The target is a DsrE/DsrF-like family protein from Psittacicella, and the starting design is a 64-residue helical minibinder that rests against it with two helices and a loop.

Target sequence: MKLFIFRHSALSFQIQENLLRLEVYIQSLIASGQEPKEKVLVFVENLALPLVINQNVLEFSHQVRLVALKFQELIRKYNIEMICCSRSLLEWGYATEWVVLPEDKIGVHDLFNSEKYNIEQIFV

Starting binder: SDDRRRFRRALRADRYYHRRIKRAIERGAPRREIRRLVRGLLRALEAQGYPTAGTAQYYAEYLA

Modelled complex:
Amino acid sequence: MKLFIFRHSALSFQIQENLLRLEVYIQSLIASGQEPKEKVLVFVENLALPLVINQNVLEFSHQVRLVALKFQELIRKYNIEMICCSRSLLEWGYATEWVVLPEDKIGVHDLFNSEKYNIEQIFV
Amino acid sequence: SDDRRRFRRALRADRYYHRRIKRAIERGAPRREIRRLVRGLLRALEAQGYPTAGTAQYYAEYLA
């Protein structure tokens, strides 16, 4: 699988570049007849946490909200597995209840040593 | 390991209290009951050294 880590501000060039990288890779998988959900893992932490917050619960700037909604739609559309860092949530003062993920997707995972994911490449 | 223990306590408190507050609101519990739960959450997070201002603002109507 390829791991996409989102840790920069939703308004940053790094997030824009990483989101484009994710979109292009998903389209390449579809074009080759592969299932994106079997090839892509997403991890969200630190400054990128607004991307996984329910946009009806907290008020973010208009541009942050647009990026978060686009991101959440992409994940939902292709049934991409996404994990949110629970330590980051607490350190930034967000509640786990506000995250658009089920509880078993909110946590700290050893993604590099997990046999489950078999990570081939990491994009940040 | 004290950092890991503080983190686990805070995460458990976060999940426990938010669920109970949500259920209390949904069933129309008295505001004093909801306020007690919110204050319990804030104290539990502060005890472990985590920020509470966002949570306090989110539940502000019950803390007045």

The binder's first helix supplies most of the interface. Its Phe7, Leu11 and Asp14 lie along the target's Ser86 and Leu90, while its Arg15, Arg19 and Lys22 pair with the target's acidic Glu103 and Glu97. In the binder's loop, Tyr50 and Pro51 meet target Glu91, and on its third helix Tyr58 reaches target Val57 and Trp98.

All structures here are computed, so every effect on binding is a prediction, not a measurement. Each candidate makes one or more replacements in the baseline, meaning the best design so far, and is compared with it.

What happens with Y58Q, which puts glutamine in place of the binder tyrosine resting on target Val57 and Trp98?

Result: The replacement is predicted to strongly destabilize the complex, and no reliable binding pose emerges. A flexible, polar amide is probably a poor substitute for a broad aromatic ring against these two hydrophobic side chains. The starting design remains the baseline.

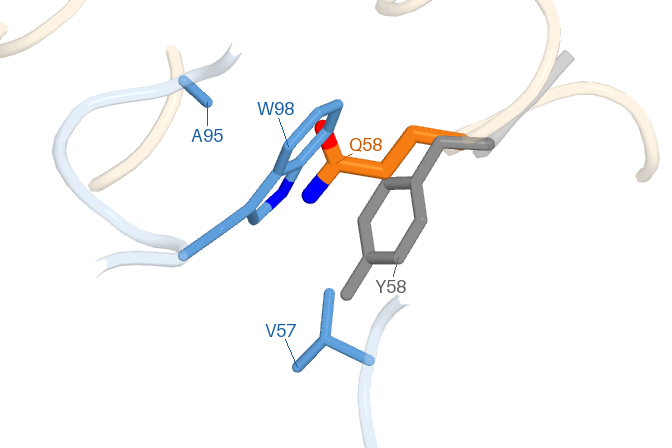
Y58Q laid onto the baseline pose near target Val57, Ala95 and Trp98, with the old side chain gray, the new one orange and target residues blue. Only one of the repeated predictions is pictured each time, with dashes for its possible hydrogen bonds; some don't hold up in repeat predictions, and the text doesn't count them.

How does the combination F7D, R15Q and Y58R fare? Binder Phe7 nestles among target Ser86, Arg87, Leu90 and Val108. Binder Arg15 forms a salt bridge with target Glu103 and a hydrogen bond to the backbone of target Ile106, while the tyrosine covers target Val57 and Trp98.

Result: This candidate is predicted to be harmful. The new aspartate pairs with target Arg87, the glutamine hydrogen-bonds to target Glu103, and the arginine lies against target Tyr94 and Trp98 while bonding to the backbone of Trp92 and Gly93. These gains apparently cannot repay the lost packing and the lost salt bridges to target Glu103 and Glu97.

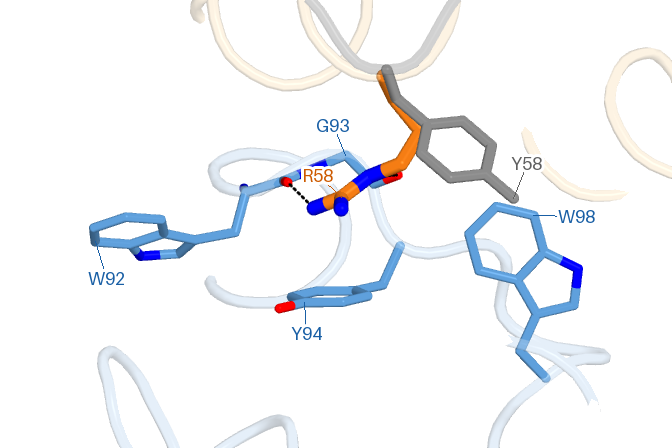
Y58R near target Trp92, Gly93, Tyr94 and Trp98, with the old binder laid onto the new pose.

What does P51V do in the binder's loop, where proline sits against target Glu91 and Gly93?

Result: A large destabilization is predicted, with no dependable placement of the binder. Valine is close to proline in size, but lacks the ring that restrains the backbone. That restraint may hold the loop in shape.

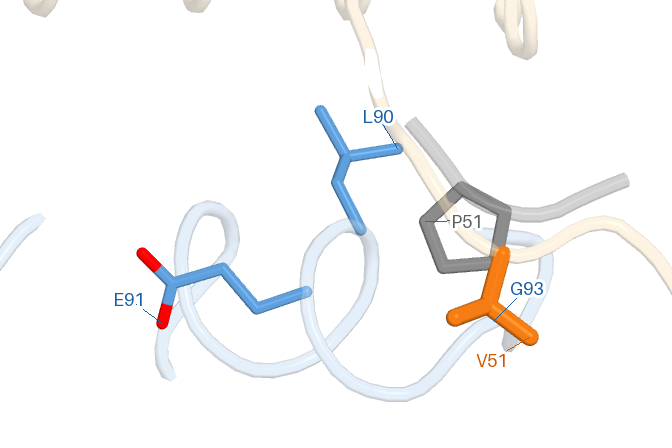
P51V beside target Leu90, Glu91 and Gly93.

What if D14L, R15Y and Y58Q are made together? Binder Asp14 touches target Leu90 and hydrogen-bonds to both the side chain and backbone of target Thr96. The arginine engages target Glu103 and Ile106, and the tyrosine meets target Val57 and Trp98.

Result: The trio is predicted to be very harmful, and the pose becomes uncertain. It removes two polar anchors and includes Y58Q, already unfavorable alone, so the blame cannot be divided.

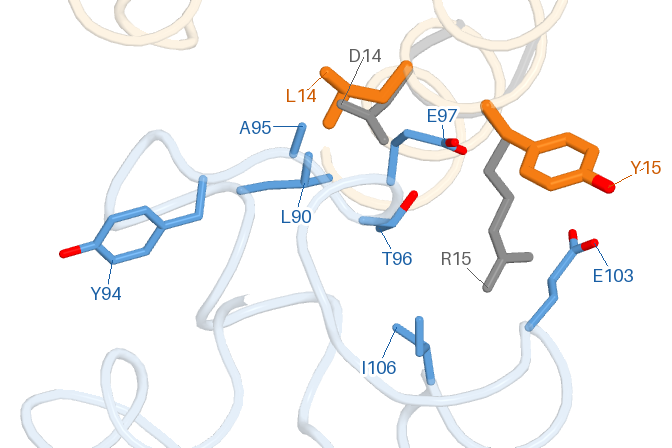
D14L and R15Y laid onto the baseline pose, with target residues including Leu90, Thr96, Glu103 and Ile106.

How does the loop respond to Y50M, which replaces the binder tyrosine lying across target Leu90 and Glu91?

Result: Methionine is predicted to destabilize the complex severely, leaving no trustworthy pose to inspect. It is hydrophobic but slender and flexible, which suggests that this spot favors the flat, rigid face of a ring.

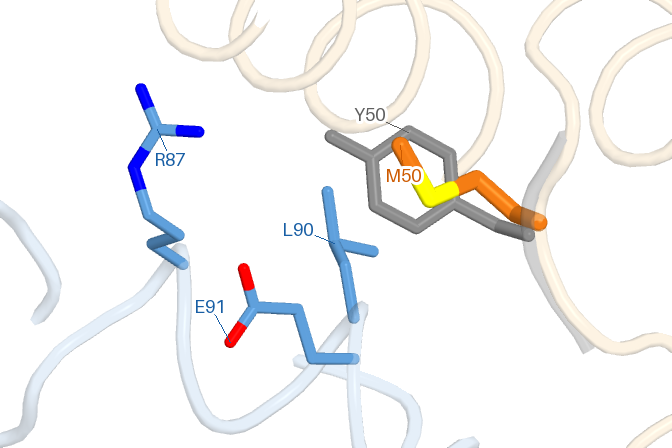
Y50M laid onto the baseline pose near target Arg87, Leu90 and Glu91.

What about P51M, a longer side chain where the binder's proline meets target Glu91 and Gly93?

Result: This too is predicted to be very harmful, and the binder finds no clear position. With both a branched and an unbranched hydrophobic substitute faring poorly, proline's backbone geometry looks like the feature that matters.

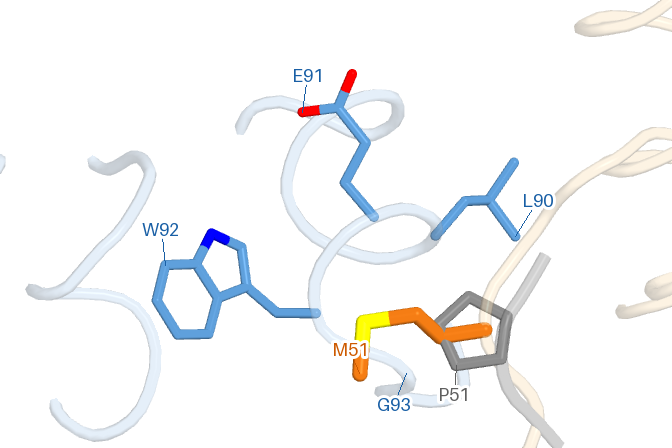
P51M with target Leu90, Glu91, Trp92 and Gly93.

What comes of combining D3N, R15E and Y58R? Binder Asp3 only grazes target Arg87, whereas binder Arg15 pairs with target Glu103 and binder Tyr58 leans on target Val57 and Trp98.

Result: The set is predicted to greatly destabilize the complex, and its geometry is unresolved. R15E would put a negative charge beside target Glu103, turning attraction into repulsion. That is a plausible contributor, though this candidate does not isolate it.

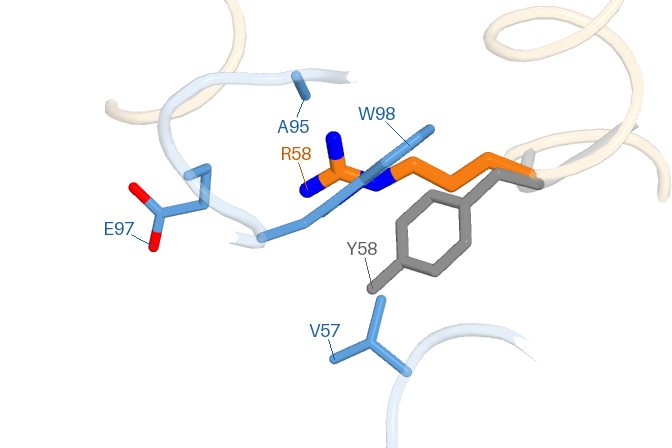
Y58R laid onto the baseline pose near target Val57, Ala95, Glu97 and Trp98.

What does the charge reversal R4D do, at a binder arginine that only brushes target Arg87?

Result: It is predicted to strongly stabilize the complex. The new Asp4 forms a salt bridge with target Arg87, so the likely gain comes from exchanging two neighboring positive charges for an attractive pair. A residue making little contact can still matter, because charges act at a distance. R4D is carried forward into the baseline.

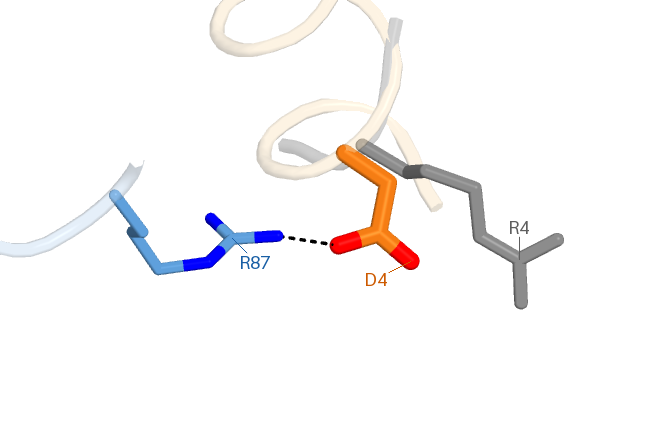
R4D and target Arg87.

How does A10V fare, adding bulk to a binder alanine at the fringe of target Leu90?

Result: The prediction is that valine is harmful. It still makes only glancing contact with that leucine. Elsewhere, binder Leu11 loses its packing against target Ser86 and binder Asp14 picks up target Ala95. The branched side chain may nudge the helix, and valine generally suits helices less well than alanine.

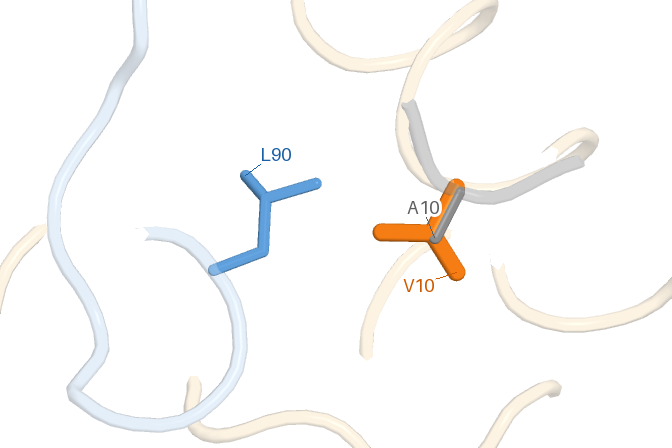
A10V next to target Leu90.

What is the effect of L11S, which puts a small polar residue where the binder's leucine presses on target Ser86?

Result: Serine is predicted to be very harmful. It loses that packing and merely skims target Leu90, while binder Asp14 loses its hydrogen bond to the backbone of target Thr96. Leucine probably both fills space and steadies the polar contact one helical turn away.

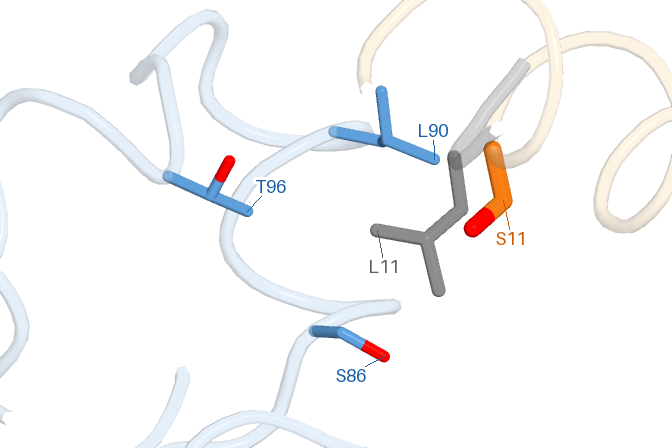
L11S with target Ser86, Leu90 and Thr96.

What happens with F7L, Y50A and Y58A together? These binder rings cover, respectively, the target's patch around Arg87 and Val108, its Leu90 and Glu91, and its Val57 and Trp98.

Result: The complex is predicted to be greatly destabilized, with no credible pose. Shrinking three aromatic residues presumably strips away packing across the interface, although the share due to each is unknown.

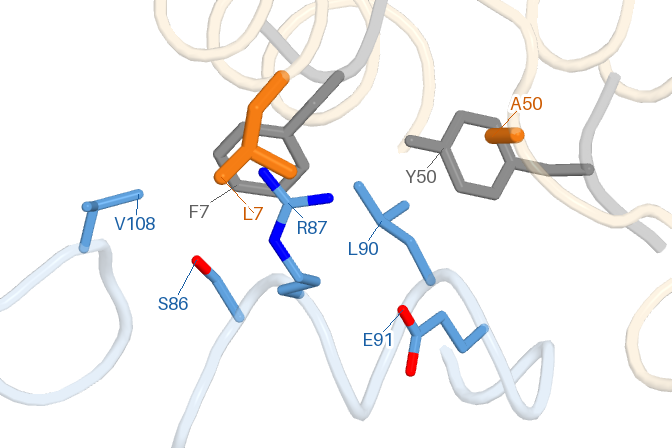
F7L and Y50A among target Ser86, Arg87, Leu90, Glu91 and Val108.

What does D3R change, reversing the charge of the binder aspartate that lightly touches target Arg87?

Result: It is predicted to be harmless, with no clear gain either. Binder Arg3 forms a salt bridge with target Glu91 but also sits near the positive target Arg87, and the two effects may cancel. The baseline keeps Asp3.

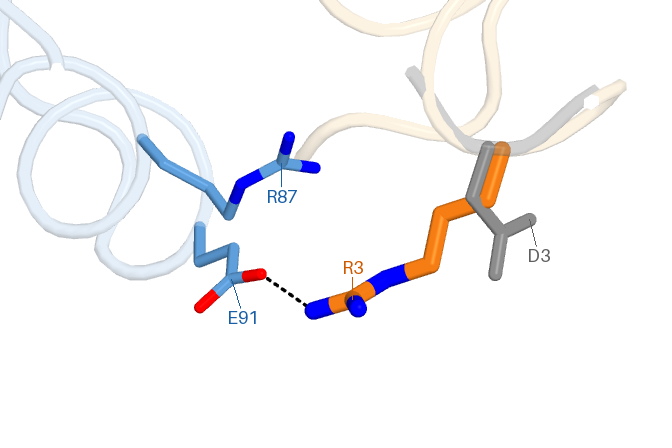
D3R with target Arg87 and Glu91.

How do D3Q, F7W and H18V work as a group? The aspartate is at the edge of target Arg87, the phenylalanine fits against target Ser86, Arg87, Leu90 and Val108, and the histidine rests on target Ala95 and Glu97.

Result: Together they are predicted to destabilize the complex sharply, and the binder cannot be placed reliably. Tryptophan may be too large for the space phenylalanine occupies, but with three simultaneous replacements that remains a guess.

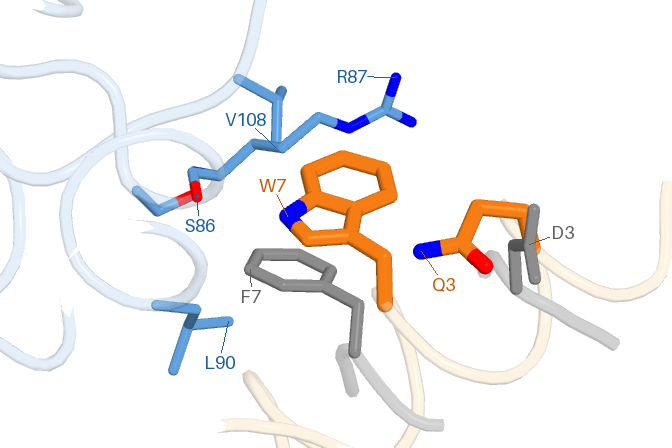
F7W and D3Q near target Ser86, Arg87, Leu90 and Val108.

What follows from D14Y, given that the binder's aspartate contacts target Leu90 and hydrogen-bonds to the side chain and backbone of target Thr96?

Result: Tyrosine is predicted to be very harmful, and no convincing pose remains. A compact carboxylate can accept hydrogen bonds from both parts of the threonine, an arrangement that a bulky ring probably cannot reproduce.

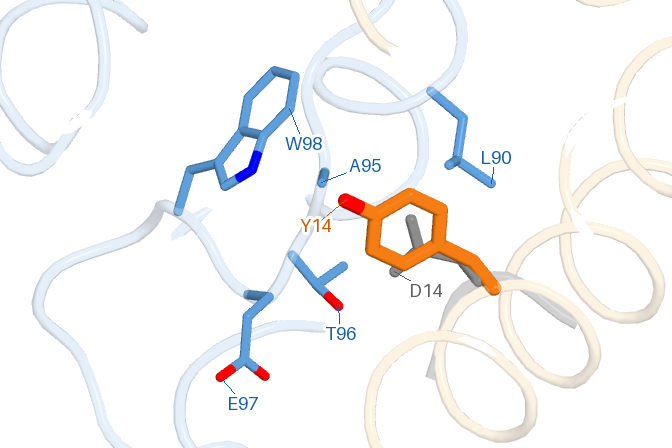
D14Y laid onto the baseline pose near target Leu90, Ala95, Thr96, Glu97 and Trp98.

How about F7Q alone, placing an amide where the binder's ring meets target Ser86, Arg87, Leu90 and Val108?

Result: Strong destabilization is predicted, without a well-defined binding arrangement. The target's leucine, valine and the hydrocarbon stem of its arginine offer a largely nonpolar surface, which glutamine likely covers poorly.

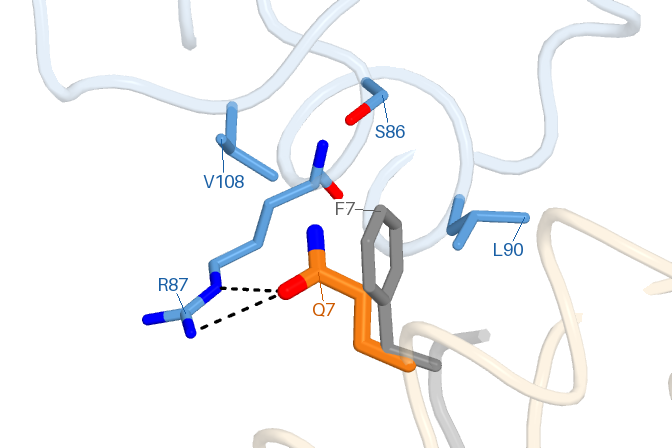
F7Q among target Ser86, Arg87, Leu90 and Val108.

What do H18V, G54I and Y59F do together? Binder His18 lies on target Ala95 and Glu97, binder Gly54 scarcely reaches target Trp98, and binder Tyr59 has no consistent contact with the target.

Result: This candidate is predicted to be helpful. Binder Ile54 now packs against target Leu58, Tyr94 and Trp98. The valine keeps the histidine's partners, the phenylalanine makes no lasting contact, and binder Pro51 loses touch with target Gly93. Filling the hydrophobic space beside the former glycine is the likeliest explanation, but G54I is not tested alone. All three replacements join R4D in the baseline.

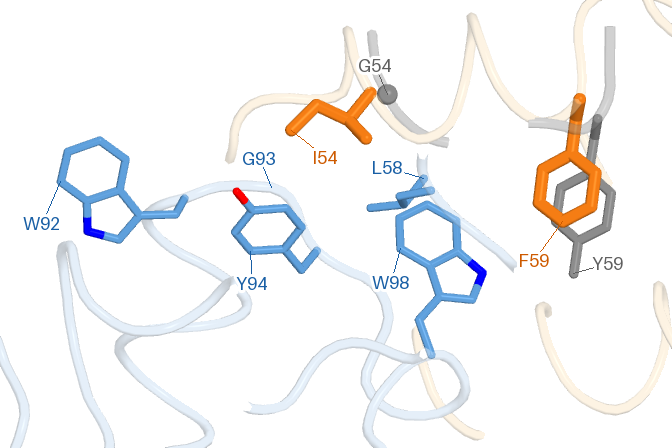
G54I and Y59F with target Leu58, Trp92, Gly93, Tyr94 and Trp98.

How does D3R behave on this baseline, where binder Asp3 still just skirts target Arg87?

Result: Here it is predicted to strongly destabilize the complex. The arginine again approaches target Arg87, now without a salt bridge to target Glu91, and binder Asp14 loses its packing against target Thr96. Uncompensated repulsion may contribute. A replacement that looks neutral in one design need not stay so in another.

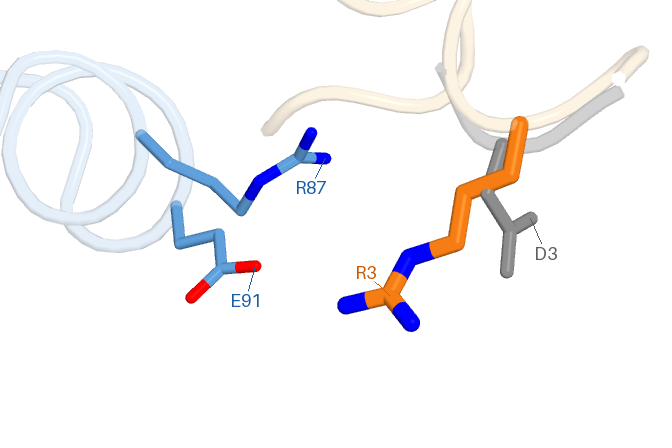
D3R near target Arg87 and Glu91.

What does F7H do, exchanging one ring for another against target Ser86, Arg87, Leu90 and Val108?

Result: Histidine is predicted to be very harmful, even though it keeps those neighbors and adds a hydrogen bond to target Ser86. Binder Asp14 loses contact with target Leu90, while binder Lys22 gains packing on target Glu97. The contacts hardly explain so large an effect, though burying a smaller, more polar ring may be costly.

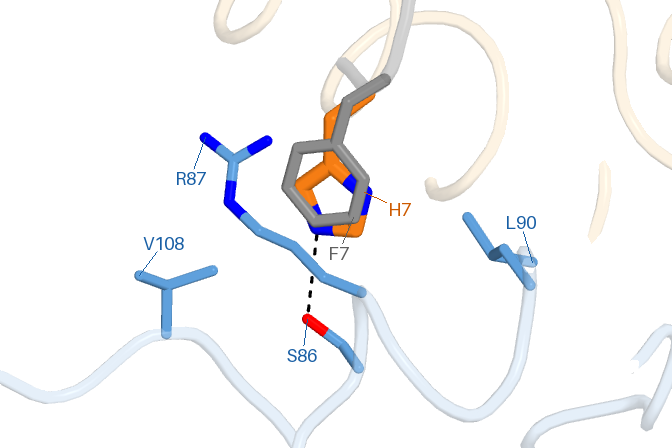
F7H with target Ser86, Arg87, Leu90 and Val108.

What happens when D3R is joined by T52S and T55A? Binder Asp3 is marginally in touch with target Arg87, binder Thr52 has no regular target partner, and binder Thr55 sits against target Trp98.

Result: The combination is predicted to destabilize the complex greatly. The arginine pairs with target Glu91 but remains close to target Arg87, and the alanine only brushes target Gly93 and Trp98. Binder Asp14 also shifts its packing from target Thr96 to Ala95. Repulsion and thinner packing could both play a part, and the baseline stays as it is.

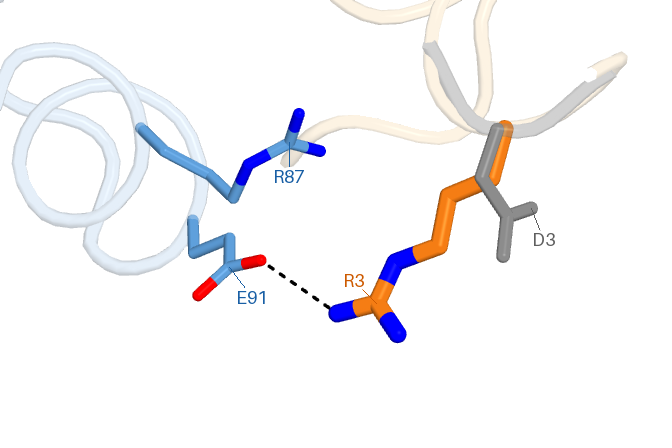
D3R alongside target Arg87 and Glu91.

The best design overall carries R4D, H18V, G54I and Y59F. It is predicted to form a much more stable complex than the starting design, and its interface is modelled with confidence.

Final binder: SDDDRRFRRALRADRYYVRRIKRAIERGAPRREIRRLVRGLLRALEAQGYPTAITAQYFAEYLA

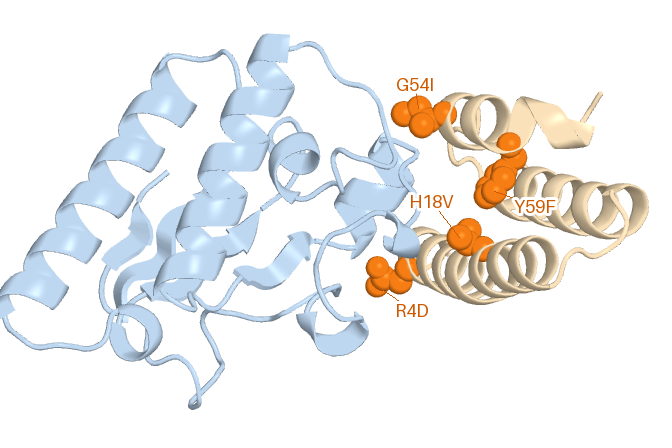
The whole final complex, with the target pale blue, the binder pale orange and the side chains from R4D, H18V, G54I and Y59F as orange spheres.

For this target, the predictions favor a first helix whose charges complement the surface: acidic Asp4 opposite target Arg87, basic Arg15 and Arg19 opposite target Glu103, and Lys22 opposite target Glu97. Between those ends, they favor a nonpolar ring at binder position 7, a small alanine at 10, leucine at 11 and an aspartate at 14 to hydrogen-bond with target Thr96. Either histidine or valine can provide the packing at binder position 18.

In the binder's loop, the preference is for aromatic Tyr50 and rigid Pro51. On its third helix, Ile54, Thr55 and Tyr58 together cover the hydrophobic patch around target Trp98. The predictions argue against placing positive charge beside target Arg87, swapping the binder's interface rings for small or polar side chains, and putting bulk in place of its Asp14. A new hydrogen bond or salt bridge is not enough by itself: the favored changes add contacts at lightly used positions while leaving the main anchors intact.